Mutational analysis of a nanobody designed against a YdhG-like domain-containing protein

Target, a bacterial YdhG-like domain-containing protein: MGKIKNPQVAKVFNNYPSHLRQKLMLLRQLVLDVASEHKISDTLEETLKWGEPSYLTKTGSTVRIDWKSSAPEQYAMYFHCQTRLLDTFKELYSDKLKFEGNRAIIFHQDDEIPIDEVKHCILLSLTYHDRKHLTMLGI

Starting nanobody (VHH): QLQLVESGGGLVQAGGSMRLSCAASRNIRSYIMGWHRQAPGKQRELVAKIEDRTPDYADSVKGRFTISRDNTKNTVYLQMNSLKVEDTAVYYCAAELYETDPFYWGQGTQVTVSS

Predicted starting complex, target first:
């Protein structure tokens, strides 16, 4: 698992409850895996946006992950609502993933993460600008 | 370039209220808008943001602060109620455009809460 080089991001991860931290670190690893597998790691930036760990590429829309104390038993992956990425995700994965509005995939702390489905959603976001003009983002 | 100018800061007694305003130099409709603060000797921290029409708050201010936006006036507000000495900080308006990555900061406004 890649070390967090940005100390402000590392601090945010360290402040999560221990069991949620493990889940959010897994989501982080999926982002890193997608970037490596699709050879876009060179453009991947890990930073904070609005206090949330955020993953940016030259070709994509930002993916954010976080846990909120207001919903302590769940965590989330966030996408920009104006990309309409979640419209595509809902058509593909409504039977496997849970959504909140047009901005979030929601995970309950007790559920297994659907790895392949989440990695596909990450890919679509990290390559969004190459795909945004295609029907169903070129799937 | 988006320019952000904060106003409304000052001195207030604990338990009091204060309203901050952030005037933007152009239309803010496509921006995530919000407030951060920095107390002496501490790192800058998120206070509140509003993404589209959905607000989000730091735990330390939830229930006491309210963020709102008026896109027709290009202005974001932070209503701060039940102020505590711990809320003393420089408050910064911030903005991020949705599909691109420019992040803009205001110059800050001082809020001082006296006991």

The site comprises target strand residues Lys49, Glu52, Arg64 and Arg103, loop residues Trp50, Lys68 and His80, and helical residues Gln82 and His129, among others. Target Trp50 is initially surrounded by binder Ile32, His36, Leu46, Lys49, Ala94, Glu96 and Phe103. Around it, binder Glu51 pairs with target Arg64 and Arg103, binder Asp56 with target Lys68, and binder Glu96 and Asp101 with target Lys49. Numbering is sequential along each chain and follows no antibody scheme.

All structures are computed, and changes in binding express how a prediction model rates each interface, not a measurement. Each step is built on and compared with the template, the best design so far.

Step 1. Ser30Asn + Gly34Asn + Tyr98Leu + Glu99Leu is predicted to diminish binding greatly. In the template's CDR3, Tyr98 lies against target Gln82 and makes a backbone hydrogen bond to target His80, while Glu99 and the CDR1 residues Ser30 and Gly34 only graze the target. The variant cannot be placed reliably. Loss of the aromatic ring or crowding near target Trp50 by the new Asn34 may contribute, but neither is isolated.

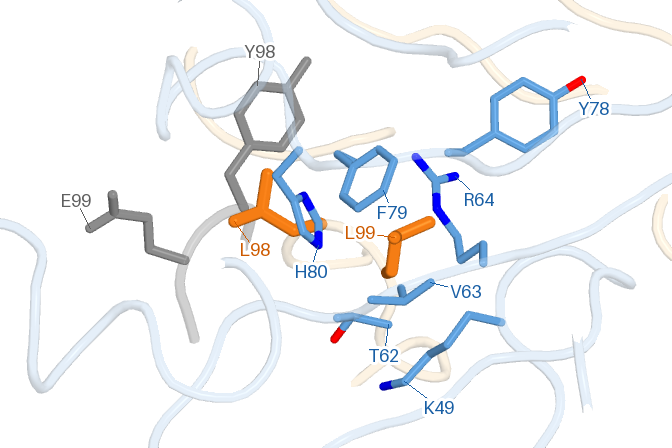
Tyr98Leu + Glu99Leu overlaid on the template pose near target Lys49, Arg64 and His80, with old side chains gray, new ones orange and target residues blue. Only one of the repeated predictions is pictured each time, with dashes for its possible hydrogen bonds; the text goes by what most predictions agree on, which may be fewer bonds.

Step 2. Arg29Ile + Ser30Gly + Asp101Ser leaves predicted binding essentially unchanged, and the template is kept. In CDR1, position 29 has no stable contact and position 30 remains marginal. In CDR3, Ser101 gives up the aspartate's salt bridge to target Lys49 and its contact with target Leu56. These appear dispensable, perhaps because binder Glu96 also pairs with that lysine.

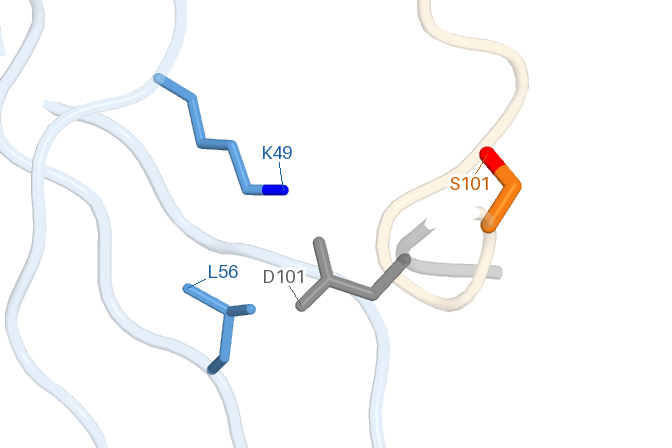
Asp101Ser beside target Lys49 and Leu56.

Step 3. Lys49Ile + Ala95Asn + Glu99Thr scores far below the template. Binder Lys49 in CDR2 rests against target Trp50 and forms a salt bridge with target Glu52, whereas Ala95 and Glu99 in CDR3 make only slight contact. Isoleucine cannot preserve the ion pair, a possible cause, although the variant has no dependable pose in which to check.

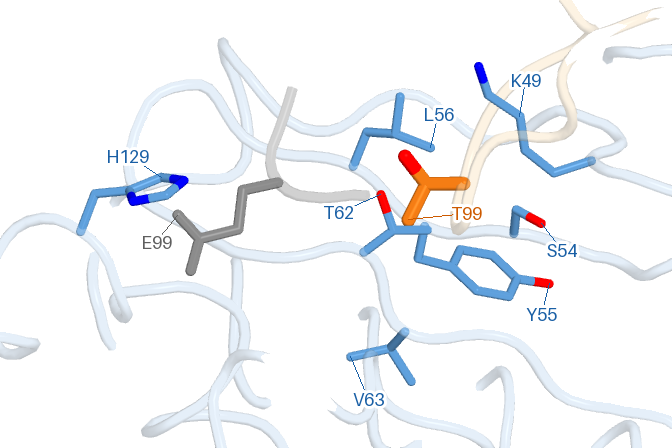
Glu99Thr overlaid on the template pose near target Lys49, Thr62 and His129.

Step 4. Glu51Thr + Tyr98Lys gives a poorer predicted binder. Threonine removes the CDR2 carboxylate that pairs with target Arg64 and Arg103, and lysine replaces the CDR3 ring beside target Gln82. The new contacts are uncertain, but both mutations make the binder more positive, which probably suits this basic site poorly.

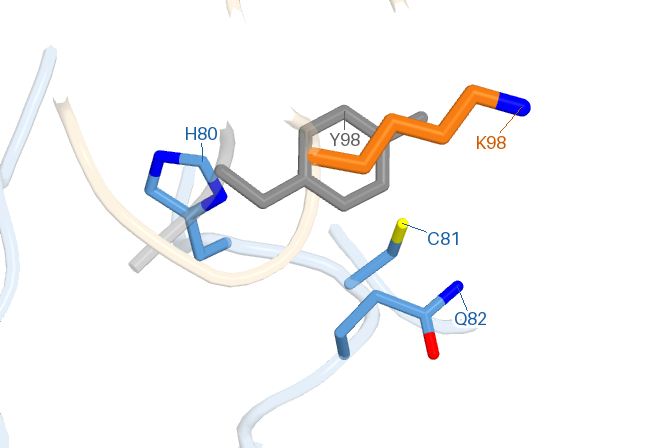
Tyr98Lys with target His80, Cys81 and Gln82.

Step 5. With Met33Leu + Asp56Thr + Glu96Gln, the modelled interface deteriorates sharply. Met33 in CDR1 only brushes target Trp50, but Asp56 in CDR2 pairs with target Lys68, and Glu96 in CDR3 pairs with target Lys49 and hydrogen bonds to target Trp50. No trustworthy arrangement emerges for the variant. Neutralizing these acids is a plausible cause, since threonine and glutamine can form hydrogen bonds but not salt bridges.

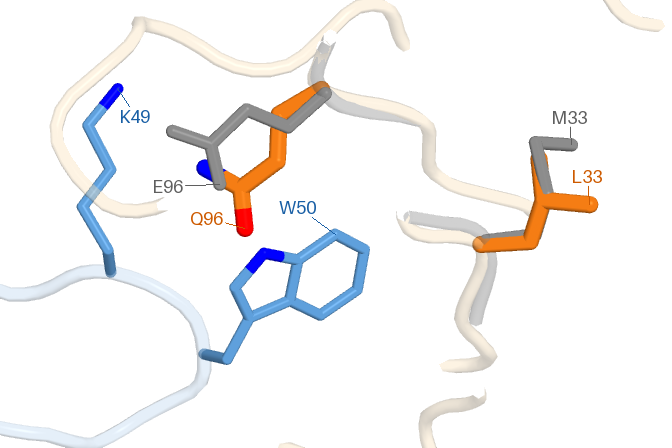
Glu96Gln + Met33Leu overlaid on the template pose near target Lys49 and Trp50.

Step 6. Lys49His + Glu51Trp + Ala94Ile scores below the template. The CDR2 mutations replace the partners of target Glu52, Arg64 and Arg103, while isoleucine adds bulk where Ala94 of CDR3 meets target Trp50. Lost charge pairing and crowding are both possible, and the variant's placement is too uncertain to distinguish them.

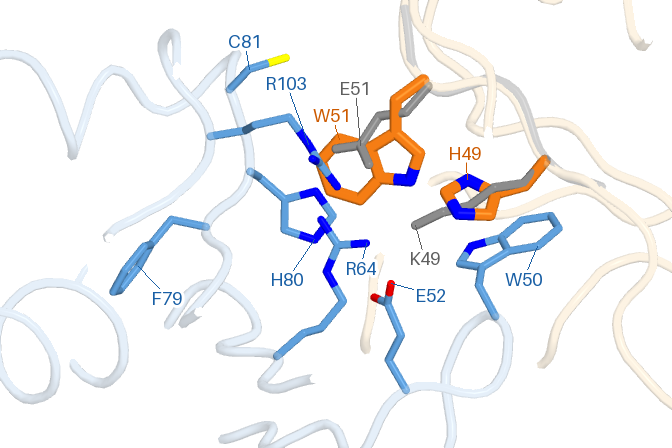
Glu51Trp + Lys49His overlaid on the template pose near target Trp50, Glu52, Arg64 and Arg103.

Step 7. Glu99Asp + Asp101Asn is predicted to boost binding, and this variant becomes the template. Where Glu99 only skimmed the surface, the shorter Asp99 sits against target His129 and hydrogen bonds to it. Nearby in CDR3, Asn101 loses the salt bridge to target Lys49 and keeps only faint contacts. Step 2 suggests that this loss is tolerated, so the gain may come from Asp99, though it is not tested alone.

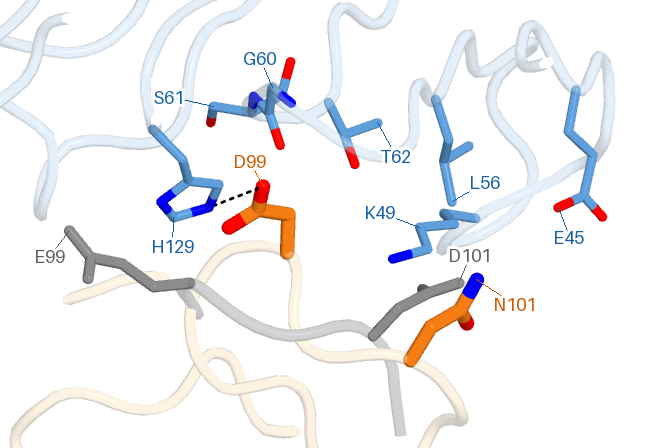
Glu99Asp + Asp101Asn with target Glu45, Lys49, Leu56 and His129.

Step 8. Lys49Phe + Asp56Gln + Ala94Phe yields a much poorer predicted binder. CDR2 loses the charges that pair with target Glu52 and Lys68, and large rings replace binder Lys49 and Ala94, both adjacent to target Trp50. The model finds no convincing docking, possibly because the space around the tryptophan is already filled and nothing replaces the ion pairs.

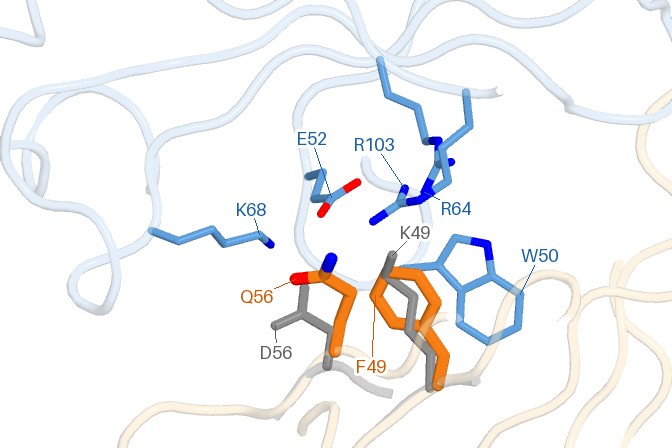
Lys49Phe + Asp56Gln with target Trp50, Glu52 and Lys68.

Step 9. With Arg29Ile + Ser30Asn + Thr54Ile + Leu97Asp, the modelled interface improves, and all four mutations are carried forward. Asn30 in CDR1 settles against target Gln82, which serine hardly reached. Ile54 in CDR2 gains contact with target Glu100 and Arg103, plausibly along their aliphatic stems. Binder position 29 still lacks stable contact, and position 97 still only grazes target His80. Elsewhere, binder Asp52 gains a hydrogen bond to the backbone of target Asn102, and binder Glu96 a backbone hydrogen bond to target His80. Binder Asp56 switches its salt bridge from target Lys68 to Arg103, and binder Asp99 loses its hydrogen bond to target His129. No single mutation can be credited.

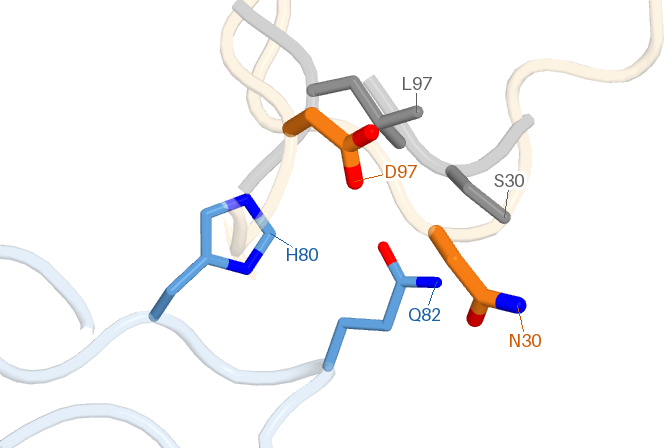
Ser30Asn + Leu97Asp beside target His80 and Gln82.

Step 10. Arg53Gly + Pro55Ala + Thr100Asp scores above the template and replaces it. Thr100 in CDR3 made only glancing contacts, whereas Asp100 forms a salt bridge with target Lys49, lies against target Ser61 and hydrogen bonds to target Thr62. A short carboxylate seems well matched to this polar patch. Positions 53 and 55 in CDR2 have no stable contact before or after, but could contribute through loop flexibility.

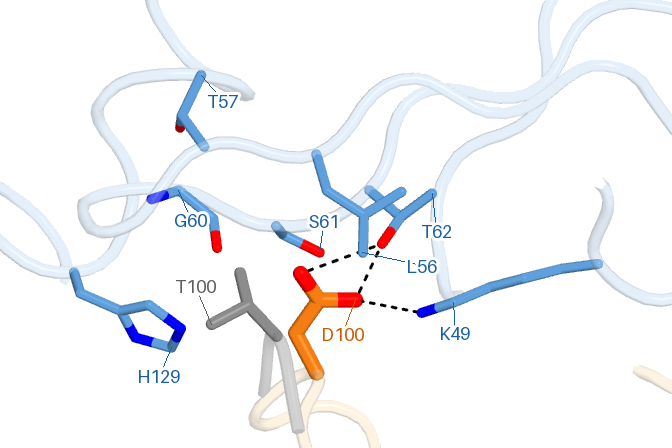
Thr100Asp with target Lys49, Ser61 and Thr62.

Step 11. Tyr31Leu + Lys49Trp is predicted to diminish binding. Position 31 in CDR1 remains marginal. Binder Trp49 contacts target Trp50 and Glu52 but cannot form the lysine's salt bridge. CDR2 contacts also shift: binder Ile54 loses its packing against target Glu100 and Arg103, while hydrogen bonds to target Cys81 and Asn102 and a salt bridge to target Lys68 appear. The lysine seems worth keeping despite the like charges of nearby target Arg64, Lys68 and Arg103.

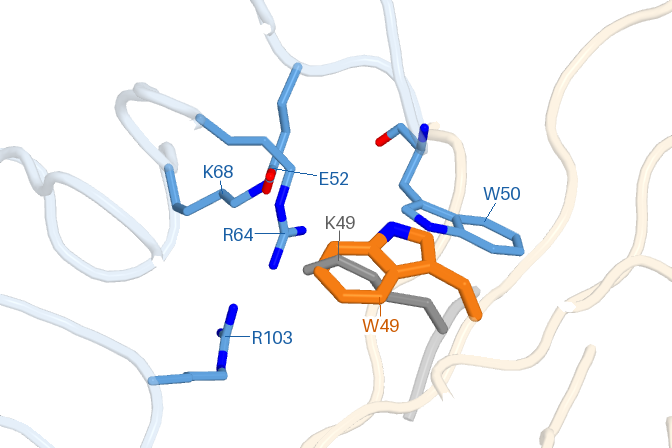
Lys49Trp with target Trp50, Glu52, Arg64, Lys68 and Arg103.

Step 12. Glu51Ala + Asp100Glu causes the modelled interface to deteriorate severely. Binder Ala51 still touches target Arg103, but the salt bridges to it and to target Arg64 are gone. Binder Glu100 keeps its charge yet scarcely reaches target Lys49 and loses target Ser61 and Thr62, suggesting that length matters here. New contacts elsewhere, including a salt bridge from binder Glu96 to target Arg64, do not compensate.

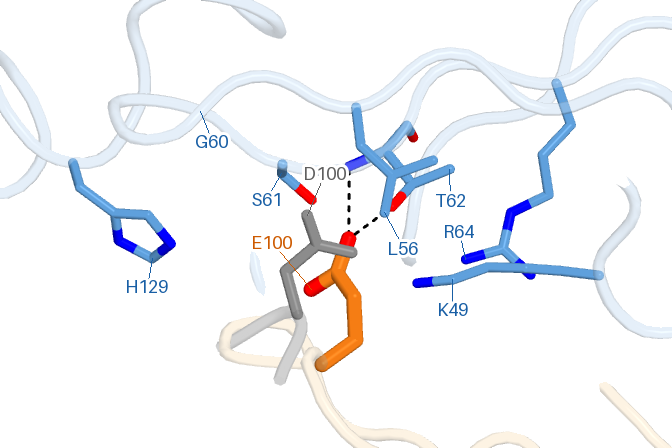
Asp100Glu with target Lys49, Ser61, Thr62 and Arg64.

Step 13. Glu51Trp + Ala95Val + Glu96Trp + Tyr98Leu is a far poorer predicted binder. Bulky neutral rings replace the acids serving target Arg64, Arg103 and Lys49, and leucine replaces a tyrosine now lying across target His80, Gln82 and Thr83. Binder Ala95 had little contact to lose. The variant's binding mode is unresolved, and both lost charge and altered shape may be responsible.

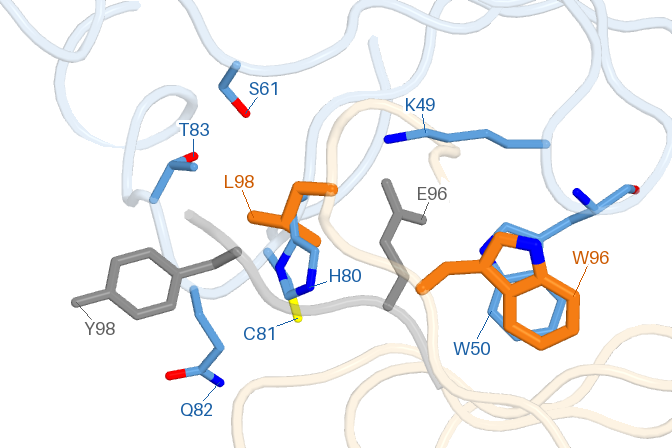
Tyr98Leu + Glu96Trp overlaid on the template pose near target Lys49, Trp50, His80 and Gln82.

Step 14. Met33Trp + Asp52Gly + Ala95His scores below the template. Asp52 in CDR2 contacts target Cys81 and Asn102 and hydrogen bonds to the latter's backbone, whereas glycine retains only a light touch on target Cys81. This loss may explain the result. Binder Trp33 and His95 remain marginal to target Trp50 despite their size, though their bulk could disturb the nanobody itself.

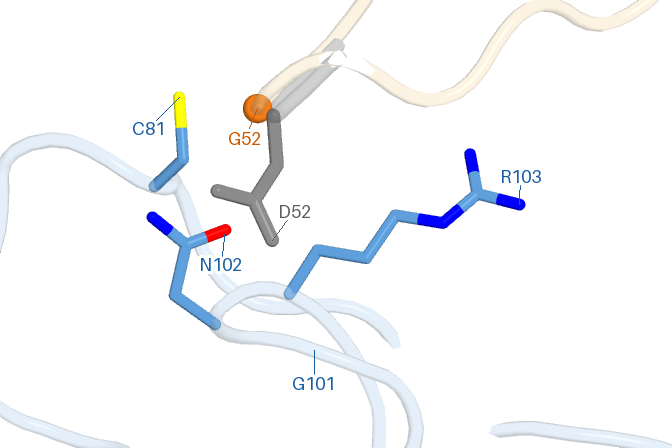
Asp52Gly with target Cys81, Gly101, Asn102 and Arg103.

Step 15. Ala55Pro + Asp97Ser + Asp99Lys + Asp100Thr is predicted to diminish binding. In the current template, Asp99 makes a backbone hydrogen bond to target His129 and a salt bridge with target Lys132. Lysine loses both and may be repelled. Reverting to Thr100 forfeits the interactions with target Lys49, Ser61 and Thr62, and binder Glu96 loses its packing against target His80. Contacts at binder positions 55 and 97 are unchanged, which points toward the acids at 99 and 100.

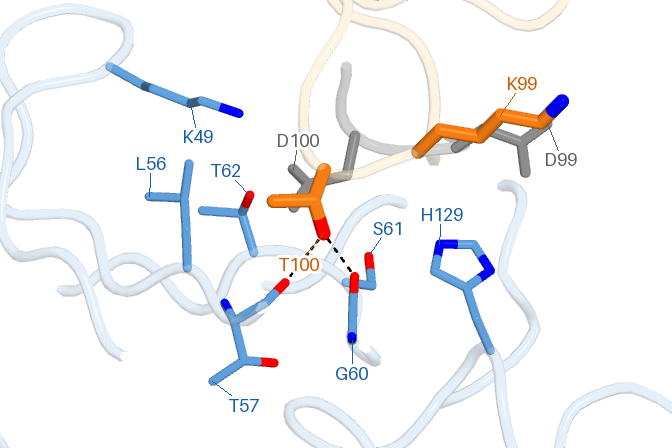
Asp100Thr + Asp99Lys with target Lys49, Ser61, Thr62 and His129.

The best design is the step 10 variant, which scores far above the start and has a confidently predicted interface. It carries Arg29Ile + Ser30Asn + Arg53Gly + Thr54Ile + Pro55Ala + Leu97Asp + Glu99Asp + Thr100Asp + Asp101Asn.

Final nanobody: QLQLVESGGGLVQAGGSMRLSCAASRNIINYIMGWHRQAPGKQRELVAKIEDGIADYADSVKGRFTISRDNTKNTVYLQMNSLKVEDTAVYYCAAEDYDDNPFYWGQGTQVTVSS

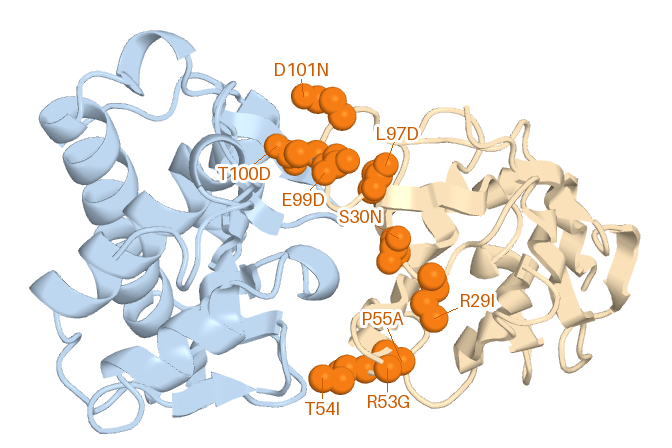
The final complex, with the target pale blue, the binder pale orange and side chains that differ from the start as orange spheres.

The predictions favor a binder that encloses target Trp50 and meets the surrounding basic residues with well-placed acids. Binder Ile32, His36, Leu46, Phe103 and a small Ala94 line the tryptophan, together with Lys49, which also pairs with target Glu52. In CDR2, the favored arrangement has Glu51 facing target Arg64 and Arg103, Asp56 facing target Arg103, Asp52 at target Asn102, and an aliphatic Ile54 against target Glu100 and Arg103. In CDR3, it has Glu96 and a short Asp100 at target Lys49, Asp99 at target His129 and Lys132, and an aromatic Tyr98 over target His80 and Gln82. Binder positions 29 and 101 appear tolerant.

Because mutations are tested in groups, individual preferences remain inferences. With that caveat, the predictions disfavor replacing binder Lys49 or Tyr98, removing the interfacial acids at 51, 52, 56 and 96, reversing the charge at 99, lengthening or neutralizing Asp100, and enlarging Ala94 or Ala95.